# Designing a minibinder against molybdopterin synthase: variants and answers

The starting design is an 85-residue minibinder, set against the catalytic subunit of a bacterial molybdopterin synthase, an enzyme of molybdenum cofactor biosynthesis. Structures and binding effects here are all computed, not measured, and may be mistaken.

Target: MTSGMGAAVYFSGVVRGSEDAQPISAIEYECFRPMAEHQFHQLFDELERRWPVESVRLVHRIGVVQVNEQSLWVEVVAPHRGEAFVACQWLIDEMKRVVPIWKKPQP

Starting design: SVDEFEASIPPGQDLVANFPKGGPPKIEVRMAGPETEKEKKAAKDFEKLLKKLDENPNLSREEKRELIAELNEKLRKAGGLKPIF

Structure prediction before any mutation:
Amino acid sequence: MTSGMGAAVYFSGVVRGSEDAQPISAIEYECFRPMAEHQFHQLFDELERRWPVESVRLVHRIGVVQVNEQSLWVEVVAPHRGEAFVACQWLIDEMKRVVPIWKKPQP
Amino acid sequence: SVDEFEASIPPGQDLVANFPKGGPPKIEVRMAGPETEKEKKAAKDFEKLLKKLDENPNLSREEKRELIAELNEKLRKAGGLKPIF
């Protein structure tokens, strides 16, 4: 039986109006499907090993996302806020490293 | 909310990764259209690396992720693409 209060942490990635100091109108996100799916399975396995995370929901847009629109939303639920924050940050950082979702800025 | 965000996305334009309480993870990449030649080559390179990693008992989980990150970076640069941050 888990103890104590639950915590939920939310992160939202928003498309900015510039890339490498150049103005942009949008970003197109590409994804390599089987590799992306495999890597998220591996990341969730590792996440569960490291922290007592109760659930994760992550949605990333693919295709064209306009400036000031959200491209990513993450929800991490854990028994305590420290675990929720750390797990969320780790997941986003590792996703960047090992999941093949990449961007093509649009002028 | 996450539910509202997901509902706002046109069909075939997202990746959804869920790890529900008590259940197995479910990951879906919902993209329309046929697999590109770039995707096919990346999948082949990825599968080759995964086989090597599975057959090497001397690599830790962290070392395996570092090697995958290196392949990820190589594929990204070959495509002229930028990291998501």

In the model, the binder's first strand (L15, A17, F19) runs along the target strand holding V56, L58 and H60, joined by backbone hydrogen bonds. Its first helix sets F5 on a patch formed by the target's V59, R61, Q70, S71, L72 and W73, while D3 and E6 pair with the target's R57. The second and third helices cover the target helix around M35, H38 and Q39, with binder residues F46, L50 and I68 facing it. Farther along, the third helix carries charged residues near the target's E46, R50 and E94. The binder's C-terminal tail lies by the target's I92, K96, I101 and K103.

1. What happens if the starting design, the first baseline, takes F5->W in its first helix, A17->S in its first strand and E35->F in a loop? The variant comes out far behind in the prediction, and the baseline stays. F5 originally covers the W73 patch, A17 sits against the target's F40, F44 and L58, and E35 hardly meets the target's R33. With the mutations, the model no longer settles on a trustworthy placement, so there are no new contacts to read and no way to tell which mutation matters.

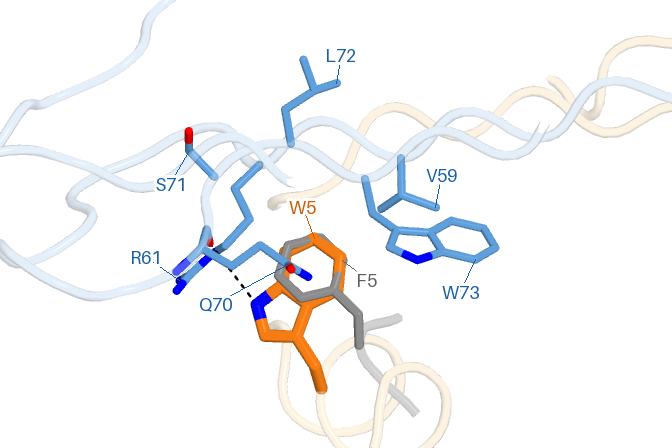
Binder mutation F5->W, old side chain gray and new one orange, with target residues V59, R61, Q70, S71, L72 and W73 in blue. Throughout, dashed lines are the polar contacts of just the one model drawn; the description keeps to bonds found in a majority of the models.

2. How does the baseline respond to F5->S together with A17->W? It is predicted to bind far more weakly, so the pair is dropped. Again the modelled complex has no dependable arrangement. Serine is small and polar, so it probably cannot cover the largely greasy patch that F5 fills beside the target's L72 and W73. The tryptophan at 17 arrives at the same time, however, and the two effects cannot be separated.

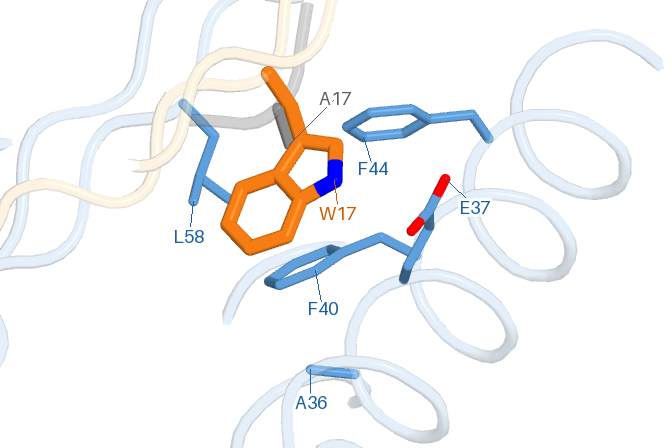
Binder mutation A17->W, with target residues A36, E37, F40, F44 and L58.

3. What do F5->R and M31->L do together, the first in the opening helix and the second in the second strand? The modelled interface deteriorates badly, and the baseline is kept. Before the change, M31 lies against the target's C31, R33 and I62, and its backbone hydrogen-bonds to R33. Afterwards no reliable pose remains. Arginine at 5 would bring a positive charge to a patch that already contains the target's R61, a plausible source of trouble, though M31->L is not tested apart from it.

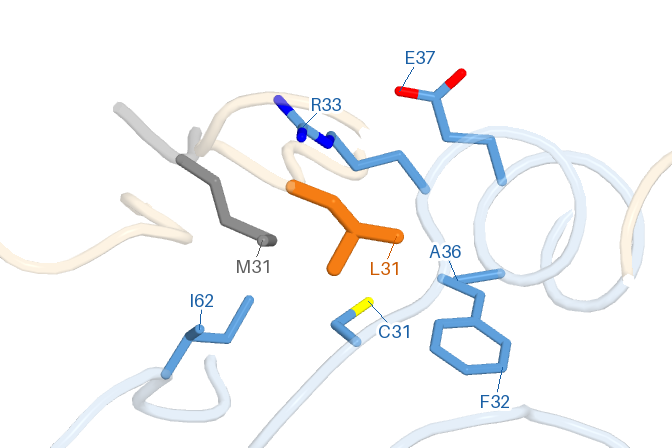
Binder mutation M31->L, laid onto the earlier design's pose, with target residues C31, F32, R33, A36, E37 and I62.

4. What changes when I68->F is made alone, in the third helix? The variant ranks far better and becomes the new baseline. I68 touches the target's Q39 and V98; F68 instead reaches M35, H38 and Q39. Nearby, the binder's F46 gains contact with the target's F32 and P34, while E39 loses its salt bridge with the target's R33. The larger aromatic side chain probably covers more of the target helix, enough to outweigh that loss.

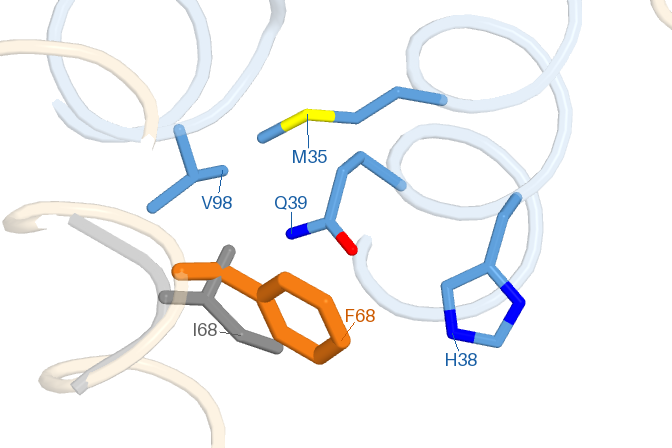
Binder mutation I68->F, with target residues M35, H38, Q39 and V98.

5. Can two helix positions turn neutral and polar, with L50->Q and R65->Q on the new baseline? The prediction hardly moves, so the pair is not carried forward. L50 rests on the target's H38, and Q50 only grazes it. R65 has a salt bridge with the target's E94 but also lies near the positive R50 and R97; Q65 hydrogen-bonds to the target's Q39 instead. Losing both the attraction and the repulsion may roughly balance out.

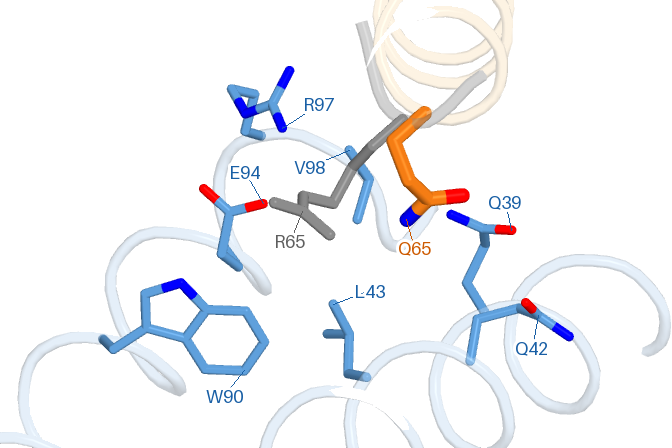
Binder mutation R65->Q, with target residues Q39, Q42, L43, W90, E94, R97 and V98.

6. What if L75->G strips away a side chain in the third helix? This variant is level with the baseline, which remains in place. L75 lies against the target's W102, whereas G75 scarcely meets it. The binder's N72 shifts, gaining a backbone hydrogen bond to W102 and contact with R97 while leaving P100. Other binder residues, R76 and L81 among them, also cover W102, which may be why the loss is tolerated.

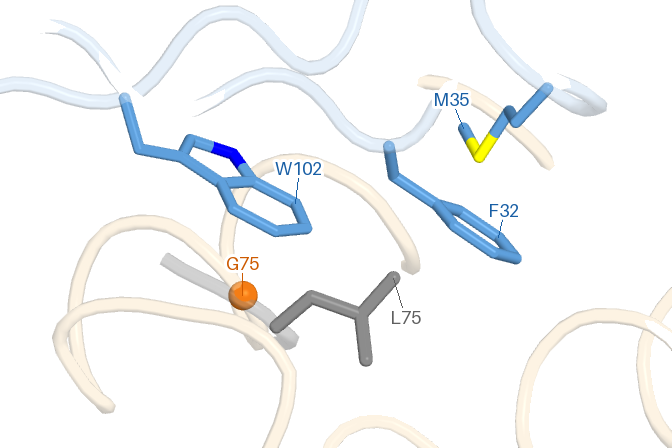
Binder mutation L75->G, with target residues F32, M35 and W102.

7. What follows from D14->S in the first strand and G79->R near the end of the third helix? Together they are predicted to bind more tightly, and both enter the baseline. S14, like D14 before it, makes only light contact around the target's H60, R61 and I62. R79 brings more: a salt bridge with the target's E30 and packing against W102, where G79 offered almost nothing. That new charge pair is a likely contributor, but the two mutations are not tested separately here.

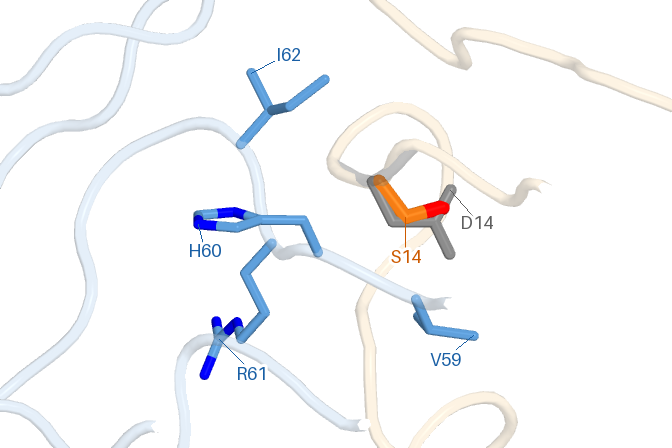
Binder mutation D14->S, with target residues V59, H60, R61 and I62.

8. Do two larger or more polar aromatics along the strand edge, Q13->F and F19->Y, alter the prediction? The outcome is about even, and the baseline is unchanged. F13 keeps the backbone pairing with the target's I62 and adds side-chain contact with it. Y19 keeps F19's neighbors, F44, E48 and V56, and adds a hydrogen bond to E48. The contacts do not explain why these additions bring no predicted gain.

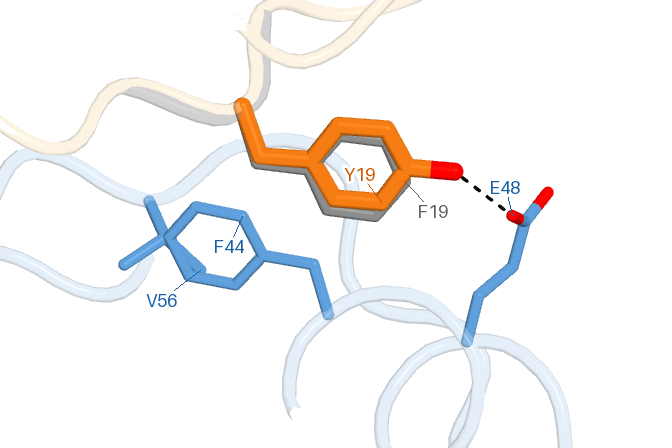
Binder mutation F19->Y, with target residues F44, E48 and V56.

9. How does the baseline take D3->M, F46->H and R79->Q, one in the first helix, one in the second and one in the third? It ranks far worse, and none is kept. Beforehand, D3 pairs with the target's R57, F46 covers F32, P34, M35 and H38, and R79 pairs with E30. No confident placement survives to show what replaces them. Removing two charges that pair with the target may hurt, but F46 changes in the same step, so the blame cannot be assigned.

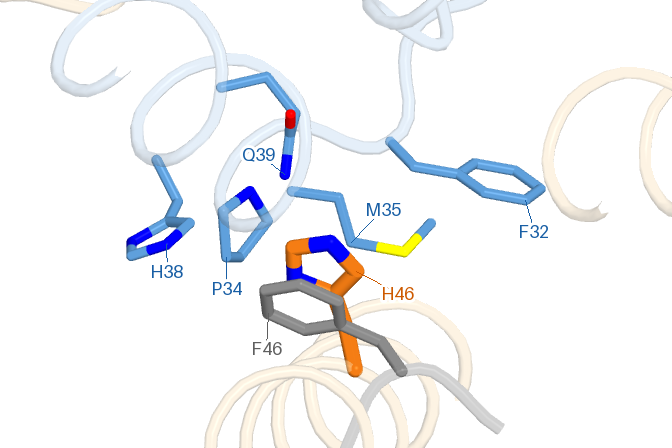
Binder mutation F46->H, with target residues F32, P34, M35, H38 and Q39.

10. What does P25->R do in the loop before the second strand? Affinity is expected to stay about where it was, and the baseline stands. P25 touches only the target's F44. R25 keeps that contact and adds H41, a side-chain hydrogen bond to H41's backbone, and salt bridges with D45 and E48. Meanwhile the binder's M31 loses its backbone hydrogen bond to the target's R33 and its contact with I62. The gains and losses may offset each other.

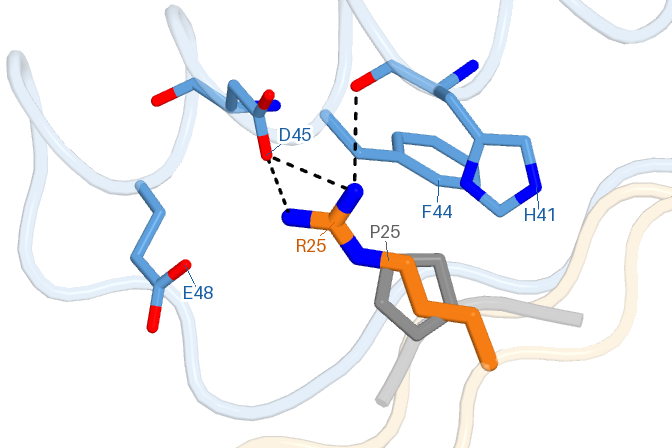
Binder mutation P25->R, with target residues H41, F44, D45 and E48.

11. Is a polar side chain acceptable in the middle of the second strand, as in M31->Q alone? The prediction shows no real difference, and M31 stays in the baseline. Q31 gives up packing on the target's C31 and R33 but still touches I62. Its side chain hydrogen-bonds to the backbone of C31, and its own backbone keeps the bond to R33. The new polar contact plausibly makes up for the lost packing.

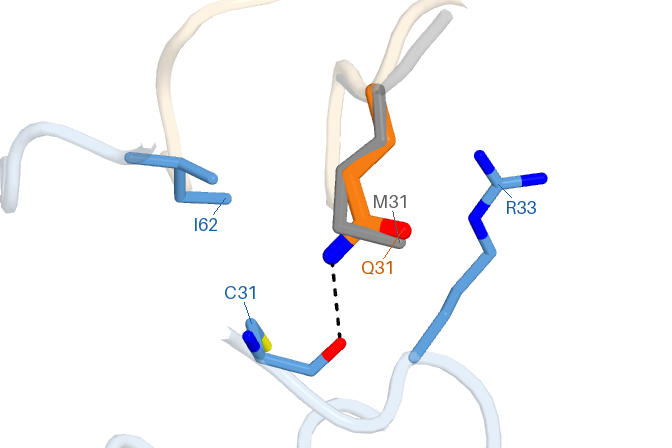
Binder mutation M31->Q, with target residues C31, R33 and I62.

12. What is the combined effect of S1->D at the N-terminus, F5->I in the first helix and F46->Y in the second? The variant falls behind the baseline in the prediction and is set aside. D1 has no lasting contact with the target. I5 holds on to W73 but loses the rest of F5's patch, while Y46 keeps all of F46's contacts and adds a hydrogen bond to H38. Isoleucine's smaller, non-aromatic side chain is the likeliest weak point, though the trial does not isolate it.

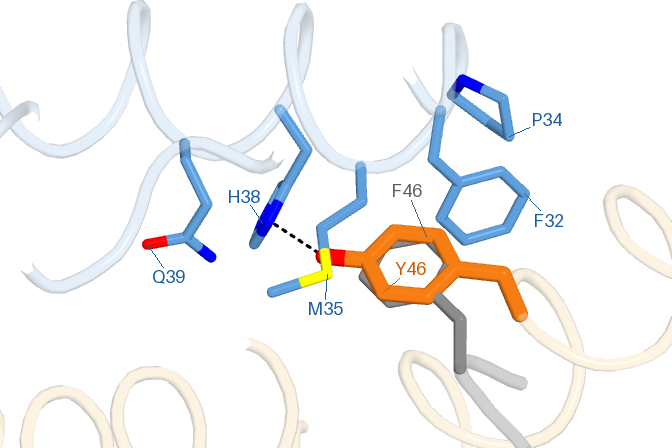
Binder mutation F46->Y, with target residues F32, P34, M35, H38 and Q39.

13. What if A17->W, R76->K and I84->W are combined across the strand, the third helix and the tail? The modelled interface deteriorates sharply, and the baseline holds. W17 still lists A17's contacts with the target's F40, F44 and L58, and K76 still meets W102. W84, however, leaves H60, K96 and I101 for E19 and P105, and the binder's L15 moves off F40. Bulky tryptophans may be displacing their surroundings, but the contacts do not settle which one matters more.

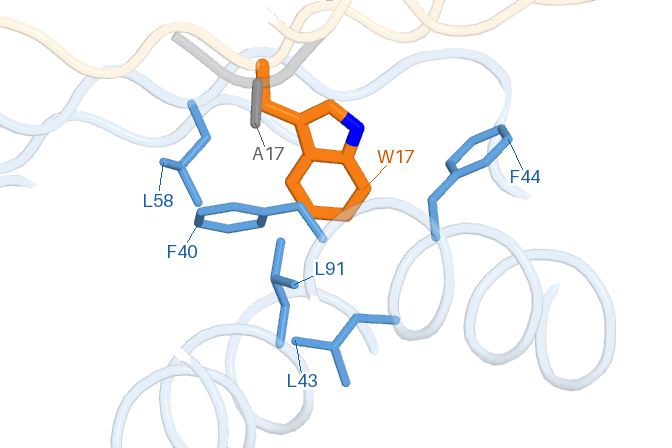
Binder mutation A17->W, with target residues F40, L43, F44, L58 and L91.

14. Do tyrosines in place of two helix alanines, A43->Y and A69->Y, make a difference? They leave the ranking essentially where it was, and neither is adopted. A43 touches the target's F32, while Y43 moves to P34. Y69 stays against R97, just as A69 did. Elsewhere the binder's E62 gains a salt bridge with R50 but sits near the like-charged E46. With so little net change at the two sites, an even result is unsurprising.

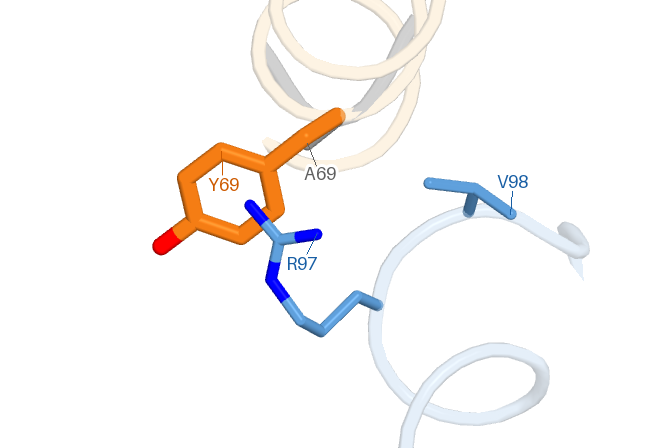
Binder mutation A69->Y, with target residues R97 and V98.

15. How do L15->Q and M31->D, on neighboring strands, fare together? They are predicted to bind more weakly, and the baseline is retained. L15 loses its packing on the target's F40 and its backbone pairing with H60, leaving Q15 with only passing contacts. D31 has no stable contact at all, unlike Q31 in the earlier single change. Losing greasy contact at both sites probably costs affinity, but their shares cannot be divided.

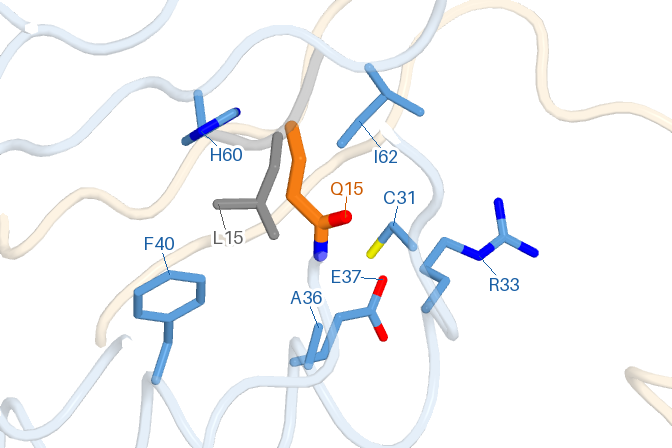
Binder mutation L15->Q, with target residues C31, R33, A36, E37, F40, H60 and I62.

16. What comes of N18->K and F19->Y in the first strand with E39->D in the second helix? The variant comes out ahead in the prediction, and all three mutations join the baseline. K18 now packs against the target's R57, which N18 barely met. Y19 hydrogen-bonds to E48 and still touches F44, while D39, like E39, only brushes F32. Since Y19 makes the same bond in the level pairing with Q13->F, that bond alone does not account for the gain.

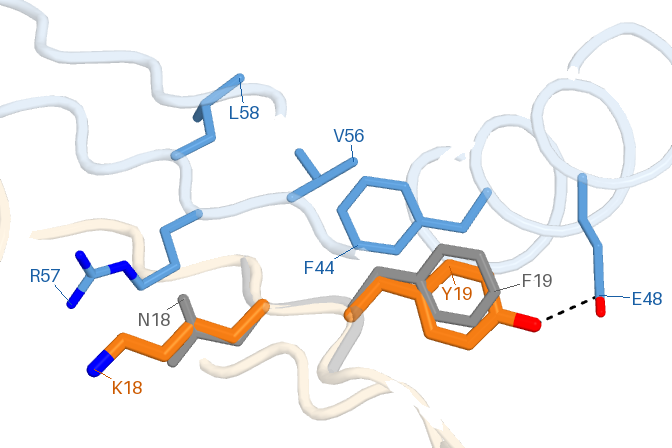
Binder mutations F19->Y and N18->K, with target residues F44, E48, V56, R57 and L58.

17. What happens when S14->P, K18->N and R79->G are made on this baseline? The variant ranks far worse, and the baseline survives. P14 still makes only light contacts, and N18 continues to pack on the target's R57. G79 loses both the salt bridge with E30 and the packing on W102, although the binder's K38 picks up a salt bridge with E30. The loss at 79 may contribute, but the contacts alone do not explain so large a drop.

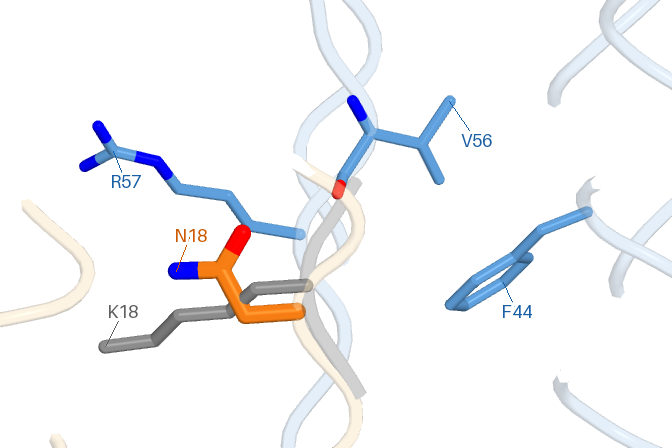
Binder mutation K18->N, with target residues F44, V56 and R57.

The best design overall is therefore the starting one with I68->F, D14->S, G79->R, N18->K, F19->Y and E39->D. It is predicted to bind far more tightly than the start.

Final design: SVDEFEASIPPGQSLVAKYPKGGPPKIEVRMAGPETEKDKKAAKDFEKLLKKLDENPNLSREEKRELFAELNEKLRKARGLKPIF

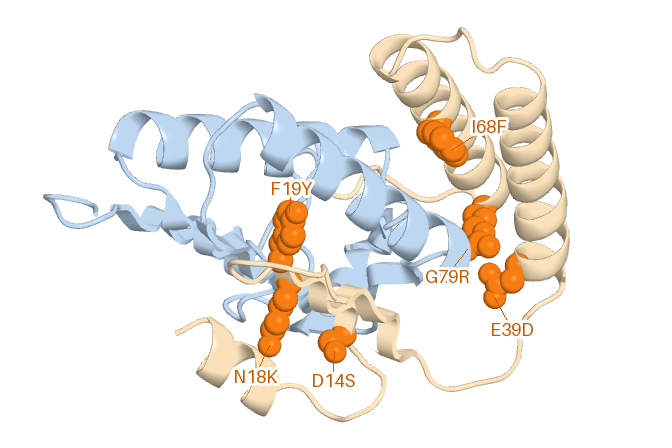
The whole final complex, target pale blue and binder pale orange, with the side chains that differ from the start as orange spheres.

What does this target want from a binder? Above all, the predictions favor greasy, aromatic cover at two places. One is the target helix around M35, H38 and Q39, where F68 gives the clearest lesson because it was tested alone; F46 sits beside it, and both of its replacements fell behind, though always in company. The other is the patch around L72 and W73, where F5 sits. Tryptophan, serine, arginine and isoleucine all ranked worse there, again never alone.

Along the target strand from V56 to I62, the predictions favor a binder strand with regular backbone pairing, a greasy L15 and a small A17. Every variant that changed A17 fell far behind, but other mutations were always present. Position 31 is more forgiving: glutamine is level with methionine, while aspartate appears only in a losing pair.

Charge is best matched to the target's own. D3 faces R57 and R79 faces E30, and variants removing these charges ranked far worse, though in combination. Extra polar contacts are no guarantee: R25 gains two salt bridges without a predicted benefit, and Y19's bond to E48 appears in both a level variant and a better one. Positions 43, 50, 65, 69 and 75 tolerate the changes tried, so they look like poor places to seek large gains. What the predictions advise against is a polar or charged side chain on the W73 patch, and several changes at once to residues that already fit well.